# Side-chain changes in a nanobody designed against a DUF3293 protein

The target was a DUF3293 domain-containing protein from Acetobacteraceae.

Target sequence: MPSAMDRGYRISRYAAGPVAARIGEPSPSADAWMAEHRAASLILITAWNPMSRPMPRRWNEEAHRRLLRALKGRPVAEGWSGNGPWQEWTIATPGGVRLGRRLCRIFRQRAFVLLRRNRRTLLVYS

Starting nanobody, numbered sequentially along the chain: QVQLVESGGGLVQAGGSLRLSCAASGSILSDNVVGWYRQAPGKQRELVAAILTNGNTNYADSVKGRFTLSRDNAKNTVYLQMNSLKPEDTAVYYCNVFNKGNYWGQGTQVTVSS

All structures and outcomes reported here were computed with a structural model and remain plausible predictions, untested by experiment.

## T57D

The first candidate, T57D in the nanobody's CDR2, was strongly disfavored by the calculation relative to the starting design, which remained the baseline. The threonine had formed a hydrogen bond through its backbone with R57, in a target helix. Aspartate might have been expected to suit a nearby arginine, yet the candidate could not be placed reliably on the target. The earlier backbone contact did not explain this sensitivity to the side chain.

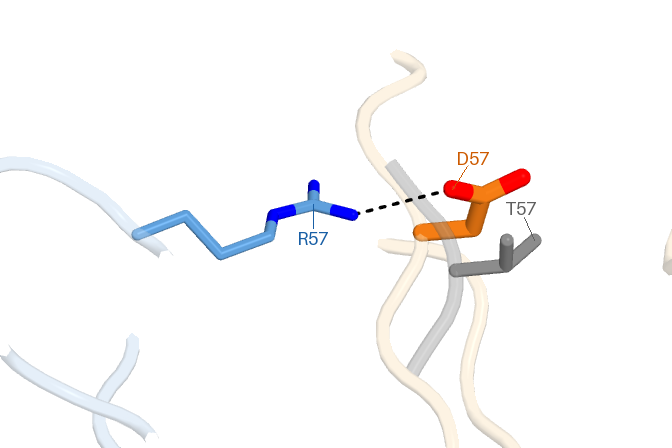
T57D beside target R57, with the old side chain in gray, the new one in orange and the target in blue. Each close-up shows one of several predicted models, with close polar atoms joined by dashes; some don't hold up in repeat predictions, and the text doesn't count them.

## A50E

The calculation strongly disfavored A50E, also in CDR2. The alanine had rested against W80, on a target strand, whereas the glutamate left the complex without a dependable arrangement. A longer, charged side chain was probably hard to accommodate against the indole ring.

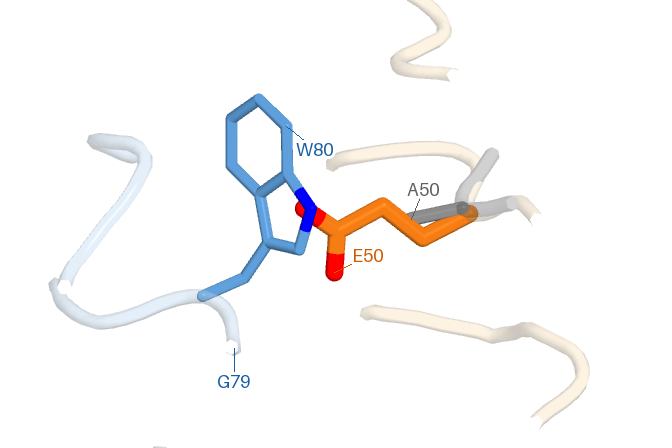
A50E overlaid on the earlier pose, with target G79 and W80.

## V33G

In CDR1, V33G was heavily disfavored. The valine had lain against the target's strand residue Q87, and with glycine no binding mode could be assigned with confidence. Removing the side chain may have both emptied that space and loosened the nanobody's backbone.

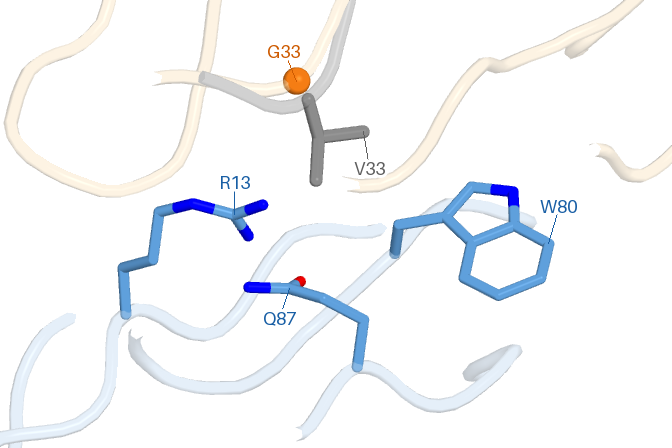
V33G overlaid on the earlier pose, with target R13, W80 and Q87.

## A50Y

Tyrosine at position 50, A50Y, was strongly disfavored by the calculation. An aromatic ring can in principle stack with tryptophan, but the alanine's contact with target W80 gave way to an uncertain placement of the whole nanobody. Together with A50E, this suggested that there was room only for a small residue.

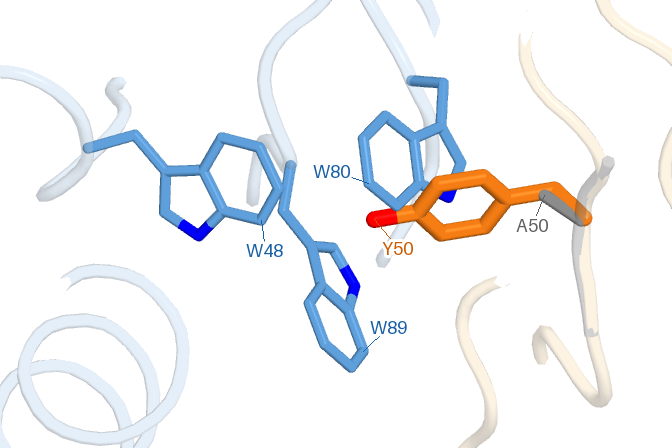
A50Y overlaid on the earlier pose, with target W48, W80 and W89.

## L52Y

The CDR2 change L52Y was disfavored by a wide margin. Leucine had touched both W80 and Q87 of the target, while the tyrosine candidate found no well-defined position. Its larger, rigid ring may have fitted poorly where the branched aliphatic chain had sat.

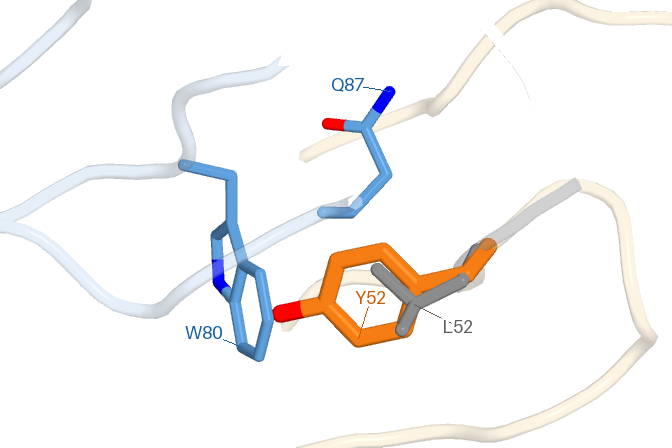
L52Y overlaid on the earlier pose, with target W80 and Q87.

## N58Q

The calculation weighed heavily against N58Q in CDR2. Asparagine had leaned on target W80, and although glutamine preserved the amide, the modelled complex became unreliable. The extra methylene may have displaced that polar group, though the contacts offered no firm explanation.

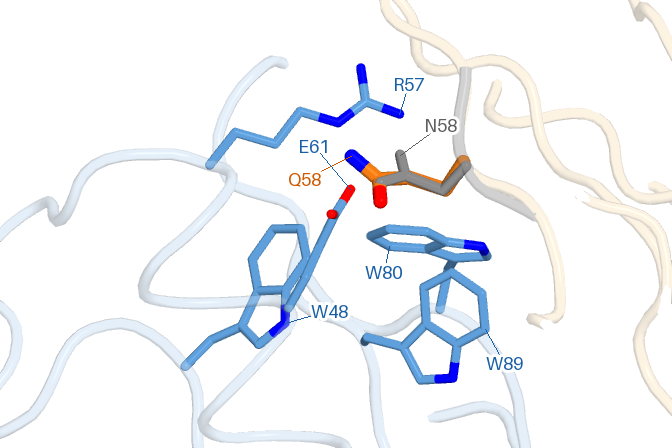
N58Q among target W48, R57, E61, W80 and W89.

## N58D

N58D was also strongly disfavored, leaving the starting design as the baseline. Aspartate has nearly the shape of the asparagine that had met target W80, yet it yielded no trustworthy pose. Charge was therefore the likelier cause, since a carboxylate would have faced the target's tryptophans and its acidic E61.

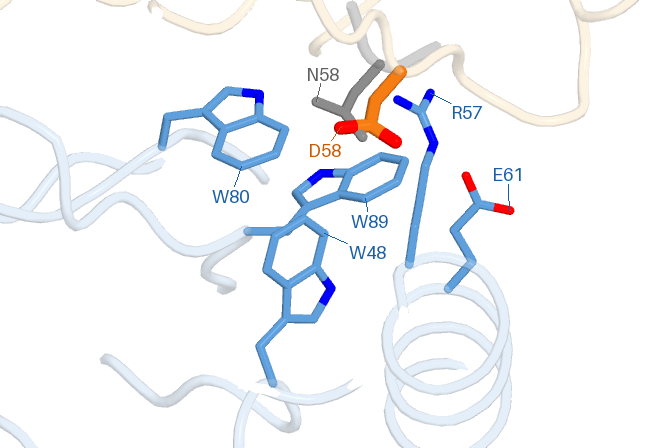
N58D among target W48, R57, E61, W80 and W89.

## N99D

In CDR3, N99D was strongly favored by the calculation and became the new baseline. The asparagine's backbone had been hydrogen-bonded to R22, in a target loop. Aspartate kept this bond and added a salt bridge to R13, on a target strand. The gain plausibly came from placing a negative charge beside these arginines with almost no change in shape.

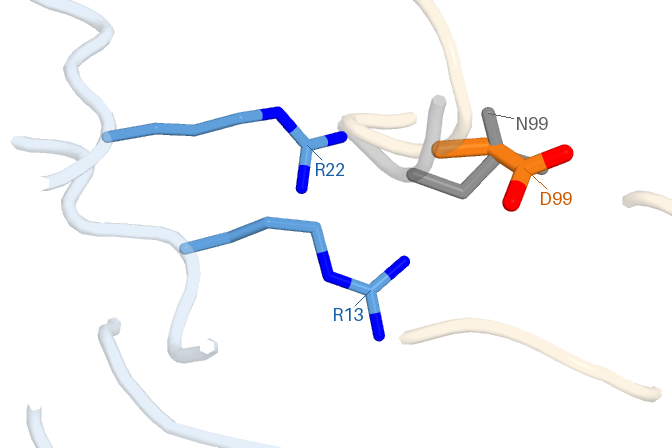
N99D with target R13 and R22.

## T53S

The calculation was essentially indifferent to T53S in CDR2, and the change was not retained. In the baseline, the threonine had hydrogen-bonded to the backbone of target G84, and had both packed against and hydrogen-bonded to target Q87. Serine only grazed the target's loop residues G84 and P85. Losing these interactions without a clear penalty suggested that they had contributed little.

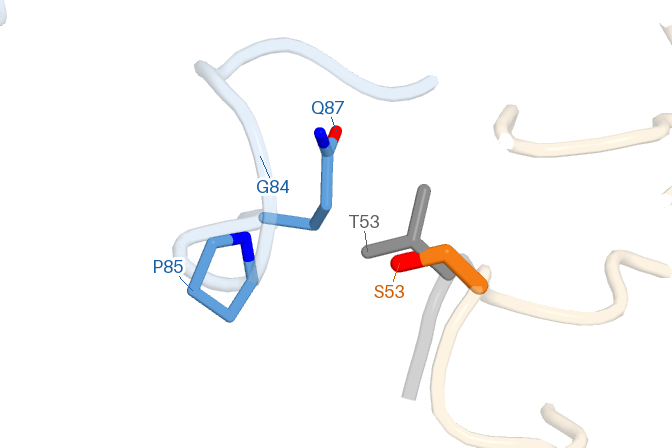
T53S with target G84, P85 and Q87.

## L52N

L52N was strongly disfavored against the N99D baseline. Asparagine still reached target W80 but lost the leucine's contact with Q87, and elsewhere the nanobody's F98 parted from target R22. A polar amide appeared to be a poor substitute for leucine's hydrocarbon surface.

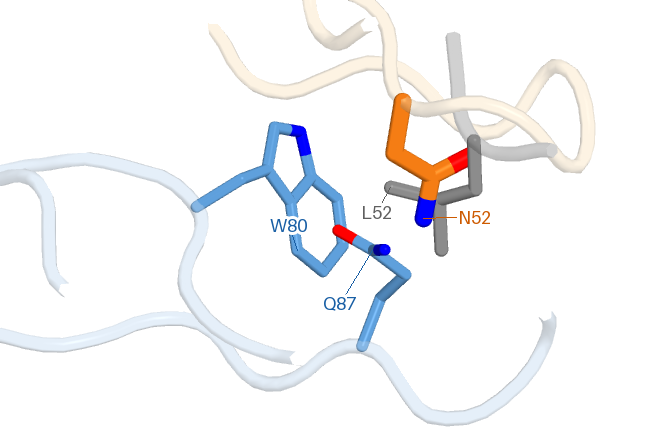
L52N with target W80 and Q87.

## L52T

The calculation also strongly disfavored L52T. Threonine kept the contact with target Q87 but not with W80, and the nanobody's A50 and N58 lost touch with that tryptophan as well. Across the substitutions at position 52, leucine seemed to offer the size and nonpolar shape needed to span both target residues and keep its neighbors seated.

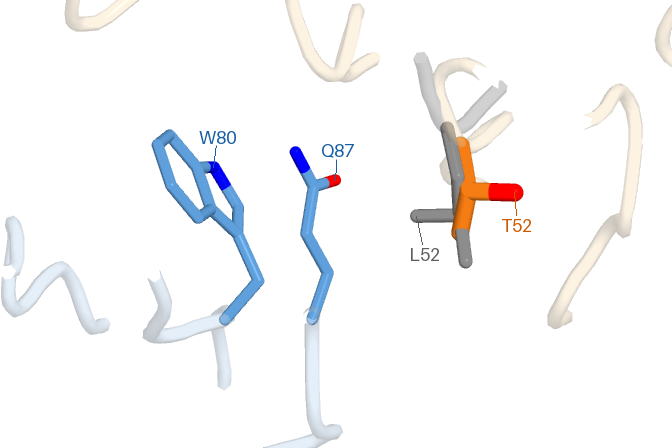
L52T with target W80 and Q87.

## F98N

The CDR3 change F98N was neither favored nor disfavored, so phenylalanine stayed. It had lain across target R13, Y14, A20, A21 and R22, with a backbone hydrogen bond to R13, whereas asparagine rested only on A15. The nanobody's D99 also lost its backbone bond to target R22, while N102 gained a hydrogen bond to the backbone of target P18. That gain may have offset the losses, but the contacts did not fully account for the even result.

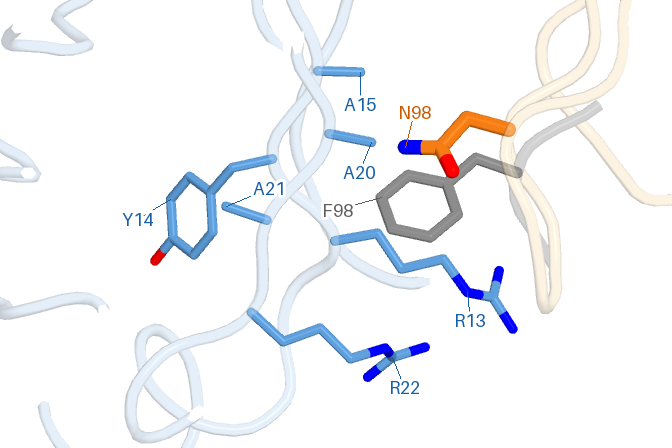
F98N with target R13, Y14, A15, A20, A21 and R22.

## T53D

With aspartate at position 53, the T53D candidate was heavily disfavored. The threonine's bonds to target G84 and Q87 gave way to a complex with no dependable geometry. Because serine had shed those bonds harmlessly, the penalty more likely arose from introducing a carboxylate beside the target loop.

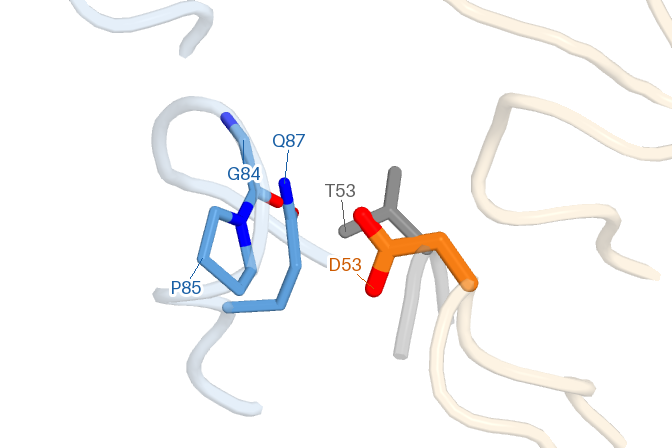
T53D with target G84, P85 and Q87.

## N58H

The calculation favored N58H, which joined N99D in the baseline. By this stage the asparagine had been touching target W48, W80 and W89. Histidine preserved those contacts, extended to the target's helical R57 and E61, and formed a hydrogen bond with E61. Imidazole probably suited the site by presenting both a flat ring to the tryptophans and a donor to the glutamate, a combination that neither glutamine nor aspartate offered.

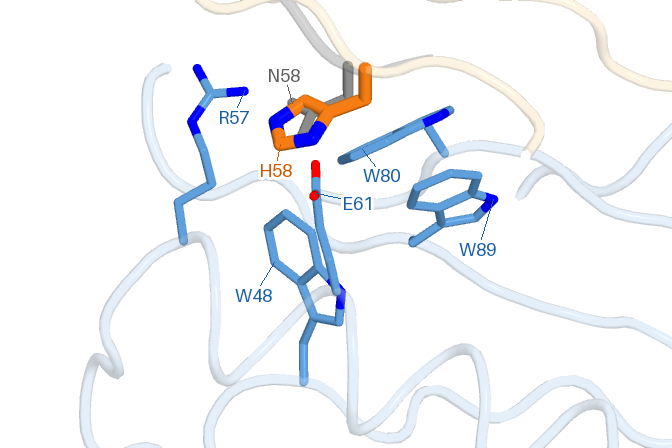
N58H among target W48, R57, E61, W80 and W89.

## N102Y

N102Y, in CDR3, was favored by the calculation and carried forward. Asparagine had touched only target A20. Tyrosine covered A15, G17, P18 and A20, and hydrogen-bonded to the backbone of G17, while the nanobody's F98 exchanged a contact with target A21 for one with A15. The small residues of this target loop and its flanking strands presumably left an accessible surface for a broad ring.

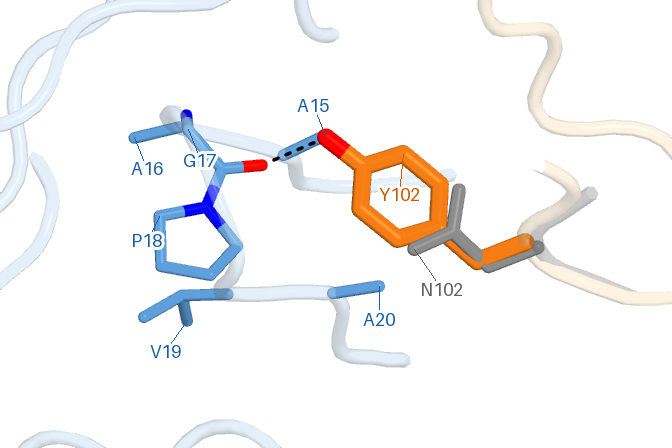
N102Y beside the target segment from A15 to A20.

## H58D

Replacing the histidine, in H58D, was strongly disfavored. The ring had contacted target W48, R57, E61, W80 and W89, with a hydrogen bond to E61, but the aspartate candidate could not be positioned with any certainty. This echoed N58D and was consistent with repulsion from E61, now compounded by the loss of the ring.

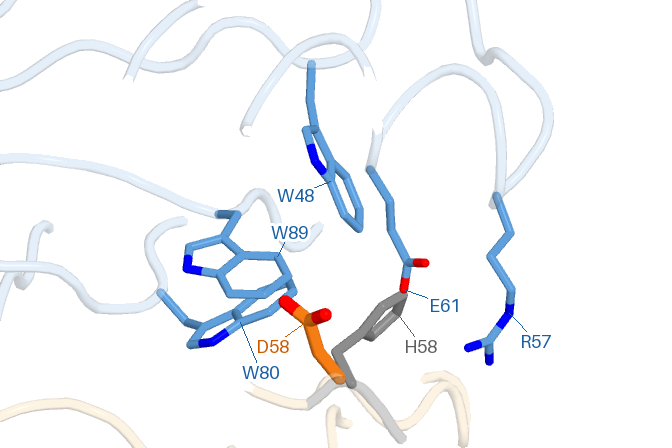
H58D overlaid on the earlier pose, with target W48, R57, E61, W80 and W89.

## Y102S

The calculation strongly disfavored Y102S, and the tyrosine was kept. Serine merely brushed target A20, giving up the coverage of A15, G17 and P18 and the hydrogen bond to G17. The nanobody's F98 also lost contact with target R22. Although both residues carry a hydroxyl, the ring's reach and surface appeared to be what mattered.

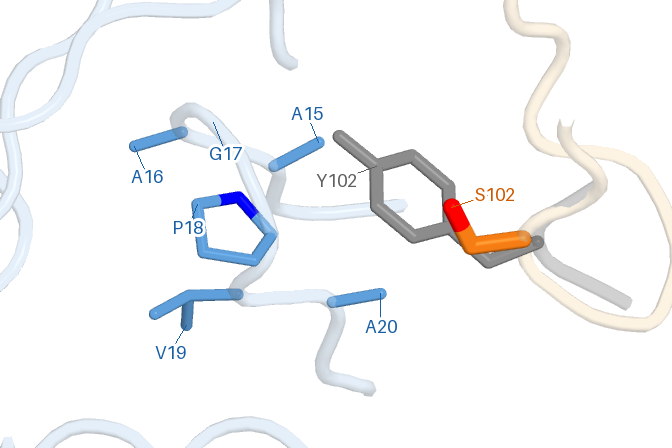
Y102S beside the target segment from A15 to A20.

## The resulting design and the target's preferences

The best design combined N58H, N99D and N102Y. It was strongly favored over the starting nanobody, and its interface was predicted with confidence.

Final nanobody: QVQLVESGGGLVQAGGSLRLSCAASGSILSDNVVGWYRQAPGKQRELVAAILTNGNTHYADSVKGRFTLSRDNAKNTVYLQMNSLKPEDTAVYYCNVFDKGYYWGQGTQVTVSS

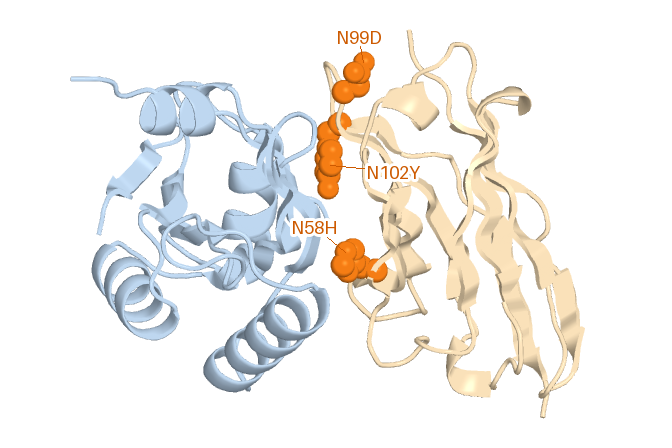
The final complex, with the target in pale blue, the nanobody in pale orange and the side chains that differ from the start as orange spheres.

The predictions favored a closely fitted nonpolar surface around target W80 and Q87, supplied by valine at nanobody position 33, a small alanine at 50 and leucine at 52. Beside these, they favored histidine at 58, between the target's tryptophans and E61, and threonine over aspartate at 57. Framework residues also contributed, with L47 against target E78, W80 and W89, and D61 and K64 in salt bridges with target R65 and E61 respectively, although their importance went untested.

In CDR3, the predictions favored aspartate at 99, near target R13 and R22, and tyrosine at 102, over the target loop containing G17 and P18. The aspartate's salt bridge was no longer evident in the final model, which showed backbone hydrogen bonds to both arginines, so that explanation remained tentative. Positions 53 and 98 were more permissive than their contacts implied, accepting serine and asparagine respectively.

The predictions argued against acidic residues at nanobody positions 50, 53, 57 and 58, tyrosine at 50 or 52, and glutamine at 58. They likewise argued against small polar replacements at 52 and against stripping back the side chain at 33 or 102.